The target, a diacylglycerol O-acyltransferase from Mycobacteriaceae (possibly a single domain of it): MGNVLDLVDQGMFVGERATGTTALLQCVWVYDRAIDVEGLRTFHRHLQRGRLSRLIERSPLPFGRHRWVSDGHPPRVEIVTSARPREHFDTRLTEQTNAHLDAERGPGWHLATVPFTDGGSGVSLVISHCLTDGLGLCQALADAASGREAALAWPAAG

The starting design, a minibinder of 64 residues: MKRLLKILKKEYKKLKAELKQGGVSSELIKIKKEGITVSIYIRNRLISDPEIKFHIILTIKDNN

The predicted pose of the binder on its target:
């Protein structure tokens, strides 16, 4: 019952489908040292337990309101092991936005890291804008970074 | 694009207010044809220490 899209969320989804476009939010971190990979895996698990672990199920009714459902196939974190030049990071960020994110069929987001040849590292988190607005993004990041467990459960599709 | 940019600027103002309330700094860096880039300073104890900034880039893609 509490999983119906609000009108703003539904408007964004319908608009993207009608225009054949996808709106993405990409969070980017750059470090001057190697990333703590186990810390990143933990951050990824925490993200999976909140608002990002949902997808949109369309109403079977014309003009009906859509609802949030559980993402049965949550995305895996991408951990690149071979270092790449730091000056290539902008190109990699663009490649990450070419991931086929889909708030209806999934996956709805993608977290990746790459080590740089100079010893630093880059992190990219790309999210369908259908899954969150700016406020929700801030909350999801804060919860994941702090280790707080999200108590949200989404119903199964169908 | 002008309507989307207005919406994005509203979202930035909301995000900035929420982050300030939580003690996190943010700075608008640039506005491009394809989006708004914001630098946000947040401590992420699970990924790295010390504190680092990060960017949020809103992008609209043509699905072809």
């Amino acid at each position: 019952m509490g999983n119906v899209l609000d009108l703003v969320d539904q408007g964004m989804f319908v608009g993207e489908r009608a225009t054949g476009t996808t709106a993405l939010l990409q969070c980017v971190w750059v470090y001057d040292r190697a990333i703590d990979v186990e810390g990143l895996r933990t951050f990824h698990r925490h993200l999976q337990r909140g608002r990002l672990s949902r997808l949109i199920e369309r109403s079977p009714l014309p003009f009906g309101r859509h609802r949030w459902v559980s993402d049965g196939h949550p995305p895996r974190v991408e951990i690149v092991t071979s270092a790449r030049p730091r000056e290539h990071f902008d190109t990699r960020l663009t490649e990450q936005t070419n991931a086929h994110l889909d708030a209806e069929r999934g996956p709805g987001w993608h977290l990746a890291t790459v080590p740089f040849t100079d010893g630093g590292s880059g992190v990219s988190l790309v999210i369908s804008h259908c899954l969150t607005d700016g406020l929700g993004l801030c909350q999801a990041l804060a919860d994941a970074a702090s280790g707080r467990e999200a108590a949200l459960a989404w119903p199964a599709a169908g | 694009m002008k309507r989307l940019l207005k919406i994005l600027k509203k979202e930035y103002k909301k995000l900035k207010a929420e982050l300030k309330q939580g003690g996190v700094s943010s700075e608008l860096i640039k506005i491009k044809k394809e989006g708004i880039t914001v630098s946000i300073y947040i401590r992420n104890r699970l990924i790295s220490d010390p504190e680092i900034k990060f960017h949020i880039i809103l992008t609209i893609k043509d699905n072809n």

The site comprised a target β-strand running from T21 to Y31, the loops at either end, and neighboring helices. In the starting model, the binder's third strand lay alongside this strand, with binder H55, I57, T59 and K61 making backbone hydrogen bonds to target V28, Q26, L24 and T22, respectively. The binder loop leading into the third strand rested against target Y31 and F43, while the first binder helix reached target C138. All structures and effects on binding described here were computed, and none was tested by experiment. Each trial applied one or more substitutions to the best binder so far, termed the template, and was compared with it.

Trial 1 introduced I47M in the loop before the third strand, where the isoleucine had packed against target Y31, I35, L40 and F43. The substitution was predicted to be damaging, and the starting design remained the template. The variant could not be placed on the target with confidence. Methionine is also hydrophobic, but its flexible, unbranched chain may have filled this patch less firmly than isoleucine.

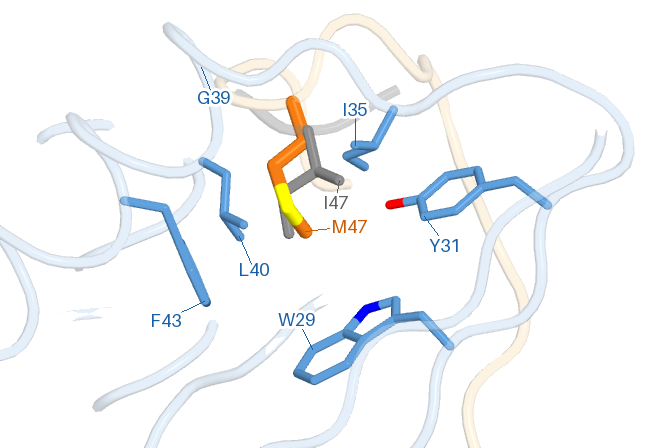
Binder substitution I47M beside target Y31, I35, L40 and F43, with the old side chain in gray, the new one in orange and target residues in blue. Dashes in these pictures mark polar contacts in a single prediction; some don't hold up in repeat predictions, and the text doesn't count them.

Trial 2 combined L15A/L46Q/D49E. In the first helix, binder L15 had only grazed target G134; in the loop, binder L46 had packed against target F43 and A145, and binder D49 had formed a hydrogen bond involving the backbone with target R33. The variant scored below the template and was set aside. Its position on the target was uncertain. Shrinking one leucine and making another polar plausibly weakened hydrophobic packing, although the three effects could not be separated.

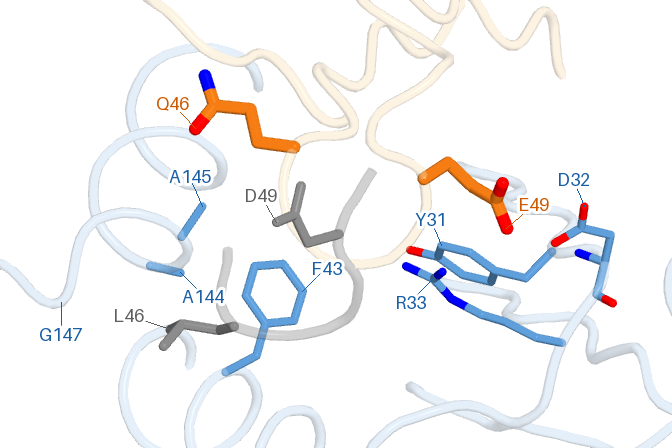
Overlay of L46Q and D49E near target Y31, R33, F43 and A145.

In trial 3, E11D/L46I shortened a helical glutamate that had no persistent target contact and reshaped the leucine lying on target F43 and A145. This pair was predicted to be damaging and was not kept. No reliable binding arrangement emerged. Aspartate suits helices less well than glutamate, and isoleucine branches closer to the backbone than leucine, so either change could have mattered despite preserving charge or hydrophobicity.

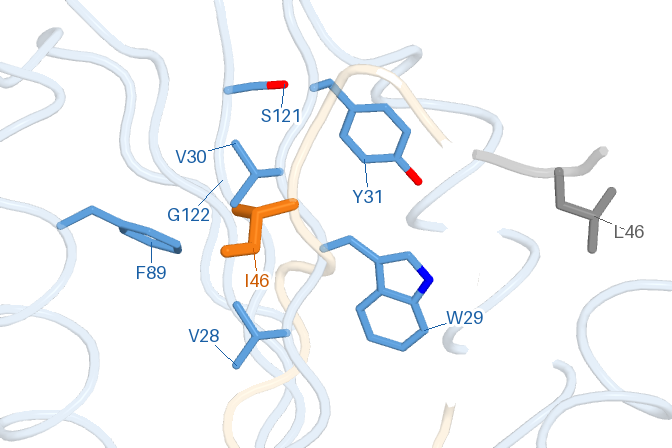
Overlay of L46I, with target V28, W29, V30 and Y31 among the residues drawn.

Trial 4 tested N44D/I47F/I56D. Binder N44 had rested on target F43 and A145, binder I47 had occupied the patch around target Y31, and binder I56, in the third strand, had lightly brushed target L25, Q26, C27 and L137. The combination scored below the template, which stayed unchanged. The complex was too uncertain to assign contacts. An aspartate in a largely nonpolar setting at position 56 was a plausible liability, as was the bulkier ring at 47, but neither was tested alone.

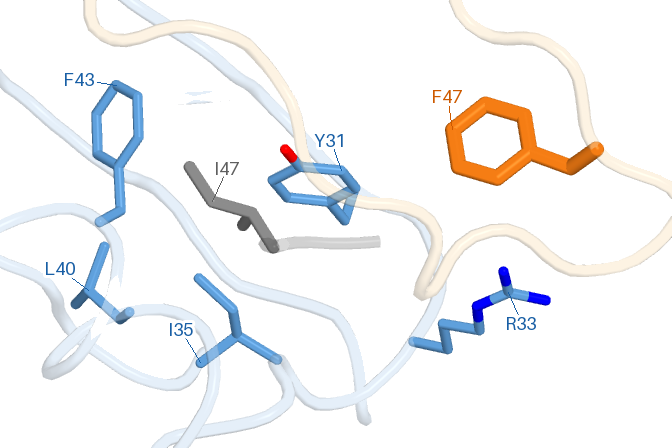
Overlay of I47F near target Y31, I35, L40 and F43.

Trial 5 made the single substitution T59A at a third-strand residue whose backbone had hydrogen-bonded to that of target L24. It was predicted to be damaging and was discarded. The model no longer settled on a convincing placement. Alanine can make the same backbone bonds, but β-branched threonine favors an extended conformation, so the substitution may have loosened the strand that presented them.

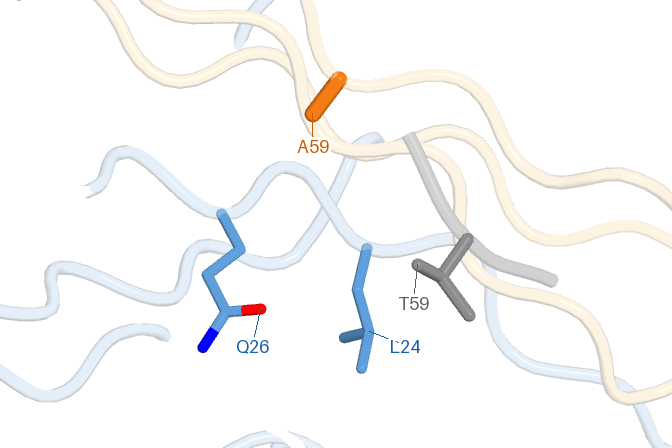
Overlay of T59A opposite target L24 and Q26.

Trial 6 paired G22A, in the first helix, with L28D, in the first strand. Neither original residue had made a lasting target contact. The variant scored far above the template and replaced it. Binder A22 now packed on target C138, whereas binder D28 stayed clear of the target. Elsewhere, binder L15 gained packing on target L25 and binder H55 on target V28, while binder L46 lost target F43 and binder I47 lost target I35 and L40. Alanine may have steadied the helix while supplying a small nonpolar contact, but a contribution from L28D could not be excluded.

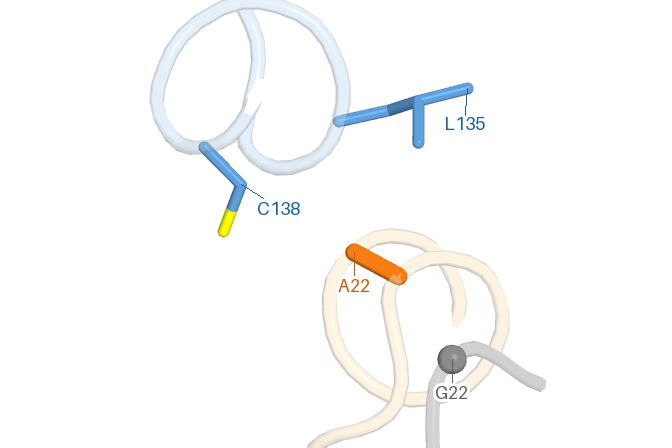
Overlay of G22A near target L135 and C138.

On the new template, trial 7 introduced F54Y/N64R. Binder F54, in the third strand, had packed against target C27 and W29, and the terminal binder N64 had made only glancing contact with target G20. The pair was predicted to be strongly damaging and was dropped. Binder Y54 retained target W29 but lost C27, while binder R64 remained as marginal as the asparagine. The added hydroxyl may have fitted poorly against this nonpolar surface, though the arginine's effect was not isolated.

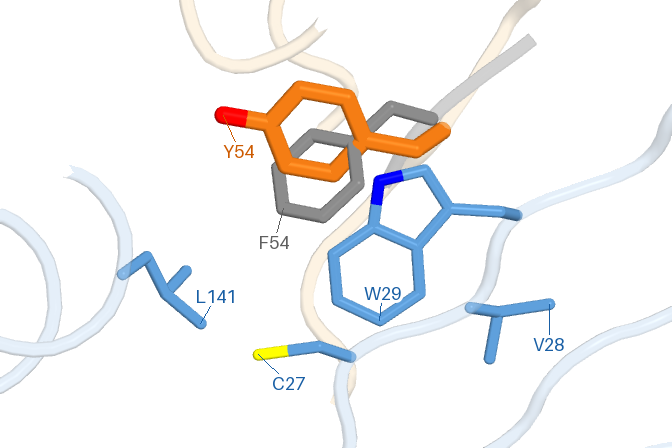
F54Y beside target C27, V28, W29 and L141.

Trial 8 combined E11D/L58V. In this template, binder E11 had packed against target M12, and binder L58, in the third strand, against target L25. The variant scored far below the template and was not retained. No dependable model of the complex was obtained. Both substitutions shortened a contacting side chain, so either may have fallen short of its partner; aspartate may also have weakened the helix.

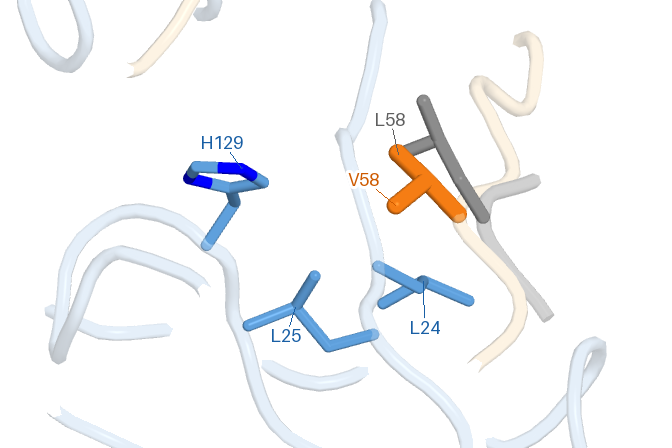
L58V near target L24, L25 and H129.

Trial 9 replaced the same leucine, the neighbor of target L25, through L58F alone. The substitution was predicted to be highly damaging, leaving the template as it was. Binder F58 reached target A23 and H129 as well as L25, but binder I60 lost its packing on target A23. The ring may have crowded its neighbor and disturbed the fit of the strand. Together with the valine variant, this suggested a preference for a side chain of leucine's size and shape, and showed that touching more of the target need not improve a prediction.

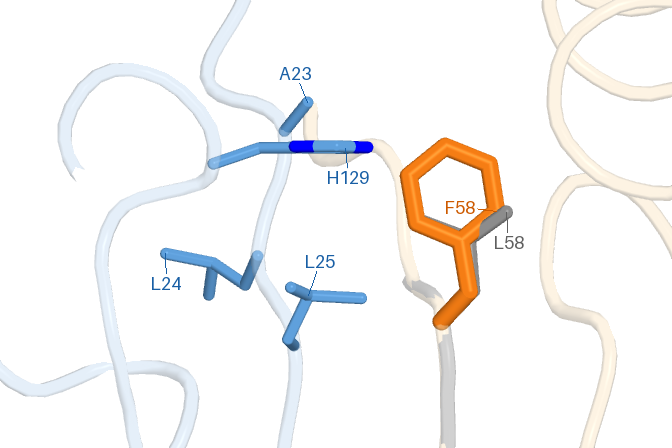
L58F near target A23, L24, L25 and H129.

Trial 10 tested E18Q/K53T/H55P. Binder E18, in the first helix, had packed on target D133 and G134 and hydrogen-bonded to the G134 backbone, despite sharing the negative charge of D133. Binder K53 and H55 had paired through their backbones with target V30 and V28, and the histidine had also packed on V28. The variant scored far below the template and was rejected. Its docking was unresolved. Proline lacks the amide hydrogen used in strand pairing, which may have outweighed any relief of repulsion by glutamine, although this trial could not apportion the loss.

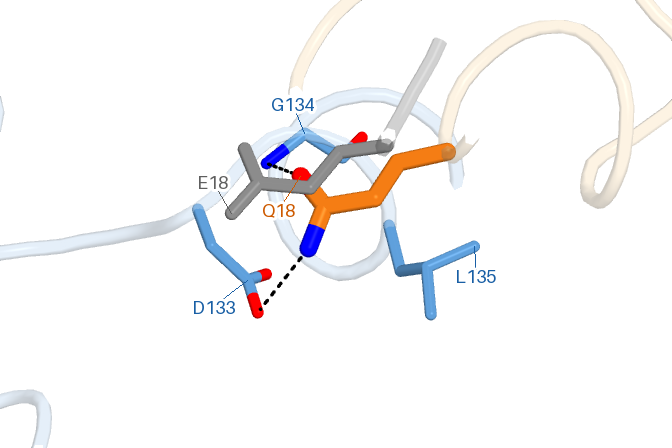
E18Q beside target D133, G134 and L135.

In trial 11, L15R/E18V/N44L altered the helical leucine packed on target L25, the glutamate beside target D133 and G134, and a loop asparagine that no longer contacted the target consistently. A strongly damaging effect was predicted, and the template was kept. No trustworthy placement was found. Arginine would have brought a charge to a hydrophobic contact, and valine could not make the glutamate's side-chain hydrogen bond; either could have contributed.

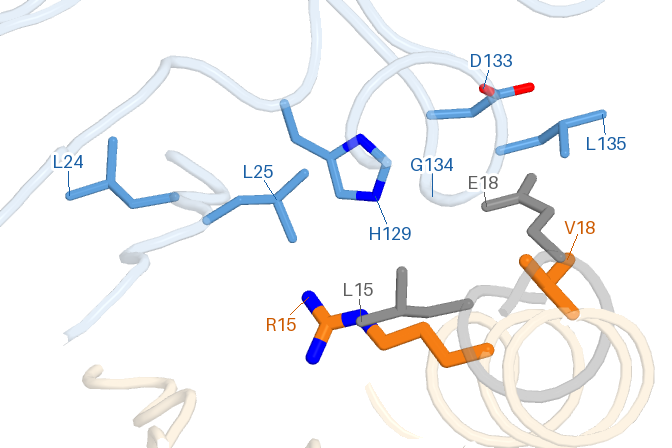
Overlay of L15R and E18V near target L25, H129, D133 and G134.

Trial 12 introduced R43K in the second strand, where the arginine had made no stable contact with the target. The substitution was predicted to be advantageous and was carried forward. The lysine likewise stayed off the target, and binder L58 and K61 lost their packing on target L25 and T97, respectively. The contacts did not explain the improvement.

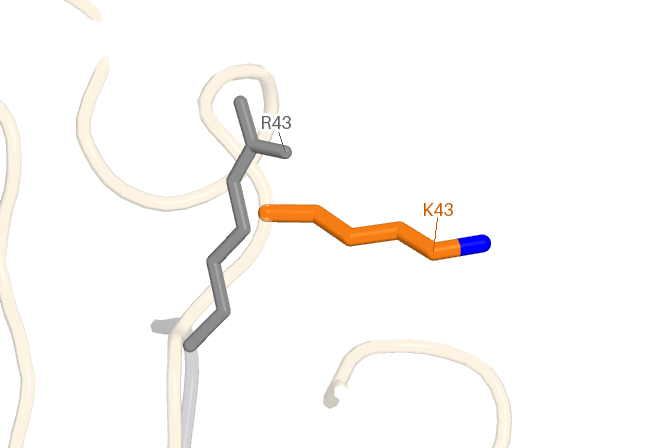
Overlay of R43K, with no target residue near enough to be drawn.

Trial 13 made the substitution D49E at a loop aspartate that by then formed a salt bridge with target R33. The variant scored below the template and was not adopted. Glutamate preserved the salt bridge, and binder I7 gained packing on target T19, so the contacts offered no clear cause. The shorter aspartate may simply have suited the loop's conformation better.

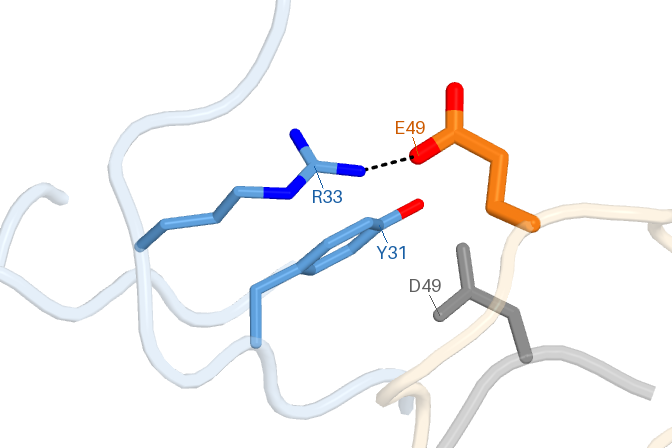
Overlay of D49E beside target Y31 and R33.

Trial 14 combined three loop substitutions, V24I/I36N/E51R. Binder V24 and I36 had lacked regular target contacts, whereas binder E51 had made a backbone hydrogen bond with target D32 and a salt bridge with target R33. The variant scored above the template and took its place. Binder I24 packed on target C138, binder N36 remained out of contact, and binder R51 gave up both of the glutamate's interactions and lay near the like charge of target R33. Target D90 gained a salt bridge from binder K32 and a hydrogen bond from binder Y41, while binder K61 lost its packing on target L24 and binder N63 its bond to the target T21 backbone. The gains at C138 and D90 may have outweighed these costs, but no single substitution could be credited.

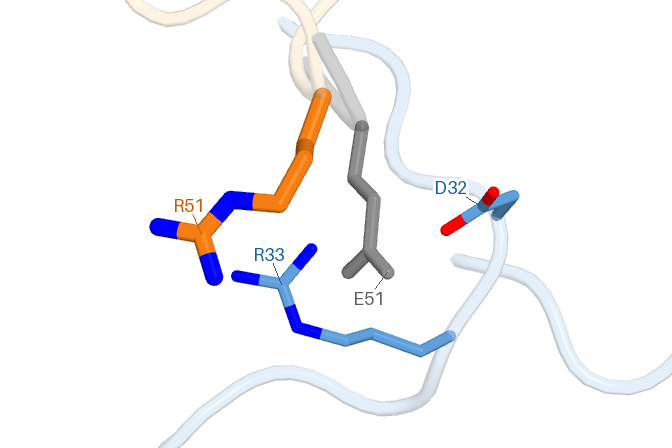
E51R beside target D32 and R33.

Trial 15 applied H55P by itself, replacing the histidine that had both paired with the backbone of target V28 and packed against it. This was predicted to be severely damaging, and the template stood. The binder had no well-defined position on the target. Proline probably broke the hydrogen-bond ladder and distorted the strand, an effect that could also have accounted for trial 10.

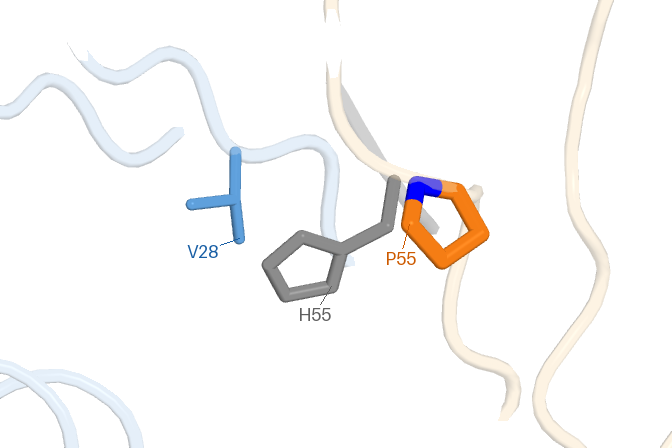
H55P opposite target V28.

Trial 16 tested A22W/K53F/N63T. Binder A22 had packed on target C138, and binder K53 had paired with the backbone of target V30. Near the C-terminus, binder N63 had paired with the backbone of target G20, packed on target G20 and T21, and hydrogen-bonded to target T22. The variant scored far below the template and was discarded. Its binding mode could not be established. Tryptophan may have been too large for the space beside C138, and threonine may not have reproduced the asparagine's contacts, but the individual effects remained unknown.

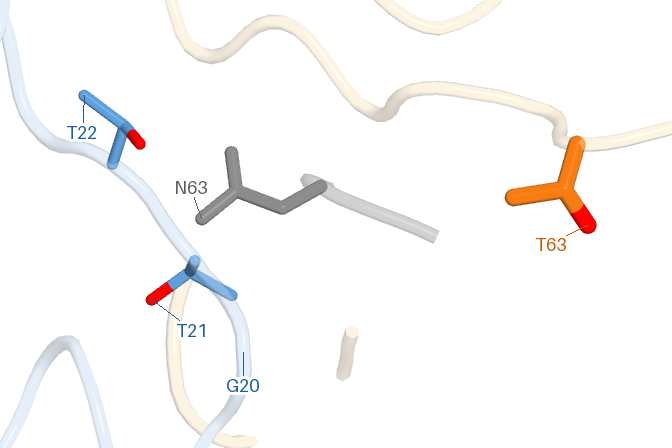
Overlay of N63T near target G20, T21 and T22.

The best design overall came from trial 14 and carried G22A/V24I/L28D/I36N/R43K/E51R. It scored far above the starting design, and its interface was predicted with confidence.

Final sequence: MKRLLKILKKEYKKLKAELKQAGISSEDIKIKKEGNTVSIYIKNRLISDPRIKFHIILTIKDNN

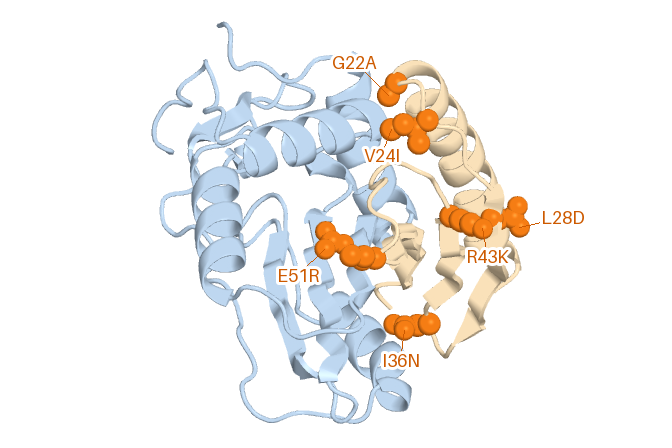
The final complex, with the target in pale blue, the binder in pale orange and side chains that differ from the starting design as orange spheres.

Overall, the predictions favored an unbroken binder strand paired with the target, with binder K53, H55, I57, T59, K61 and N63 bonded to the backbones of target V30, V28, Q26, L24, T22 and G20. Along it, they favored strand-forming residues such as T59 and well-fitted nonpolar side chains: binder F54 on target C27 and W29, binder I60 on target T21 and A23, and leucine at 58. Just before the strand, binder I52 covered target W29 and Y31, and isoleucine at 47 and aspartate at 49 were preferred to close analogs when tested singly.

Beside the strand, the best model placed binder L15 on target L25, a hydrogen bond from binder E18 on the backbone of target G134, and the small or aliphatic binder A22, I24 and L46 around target C138. Binder K30, K32 and Y41 met target D90 with positive charges and a hydroxyl. These features were not tested individually. The predictions argued most clearly against proline at binder position 55, phenylalanine at 58 and alanine at 59. From combined substitutions, they also suggested avoiding a large aromatic at 22 and polar or charged groups at the nonpolar positions 15, 54 and 56.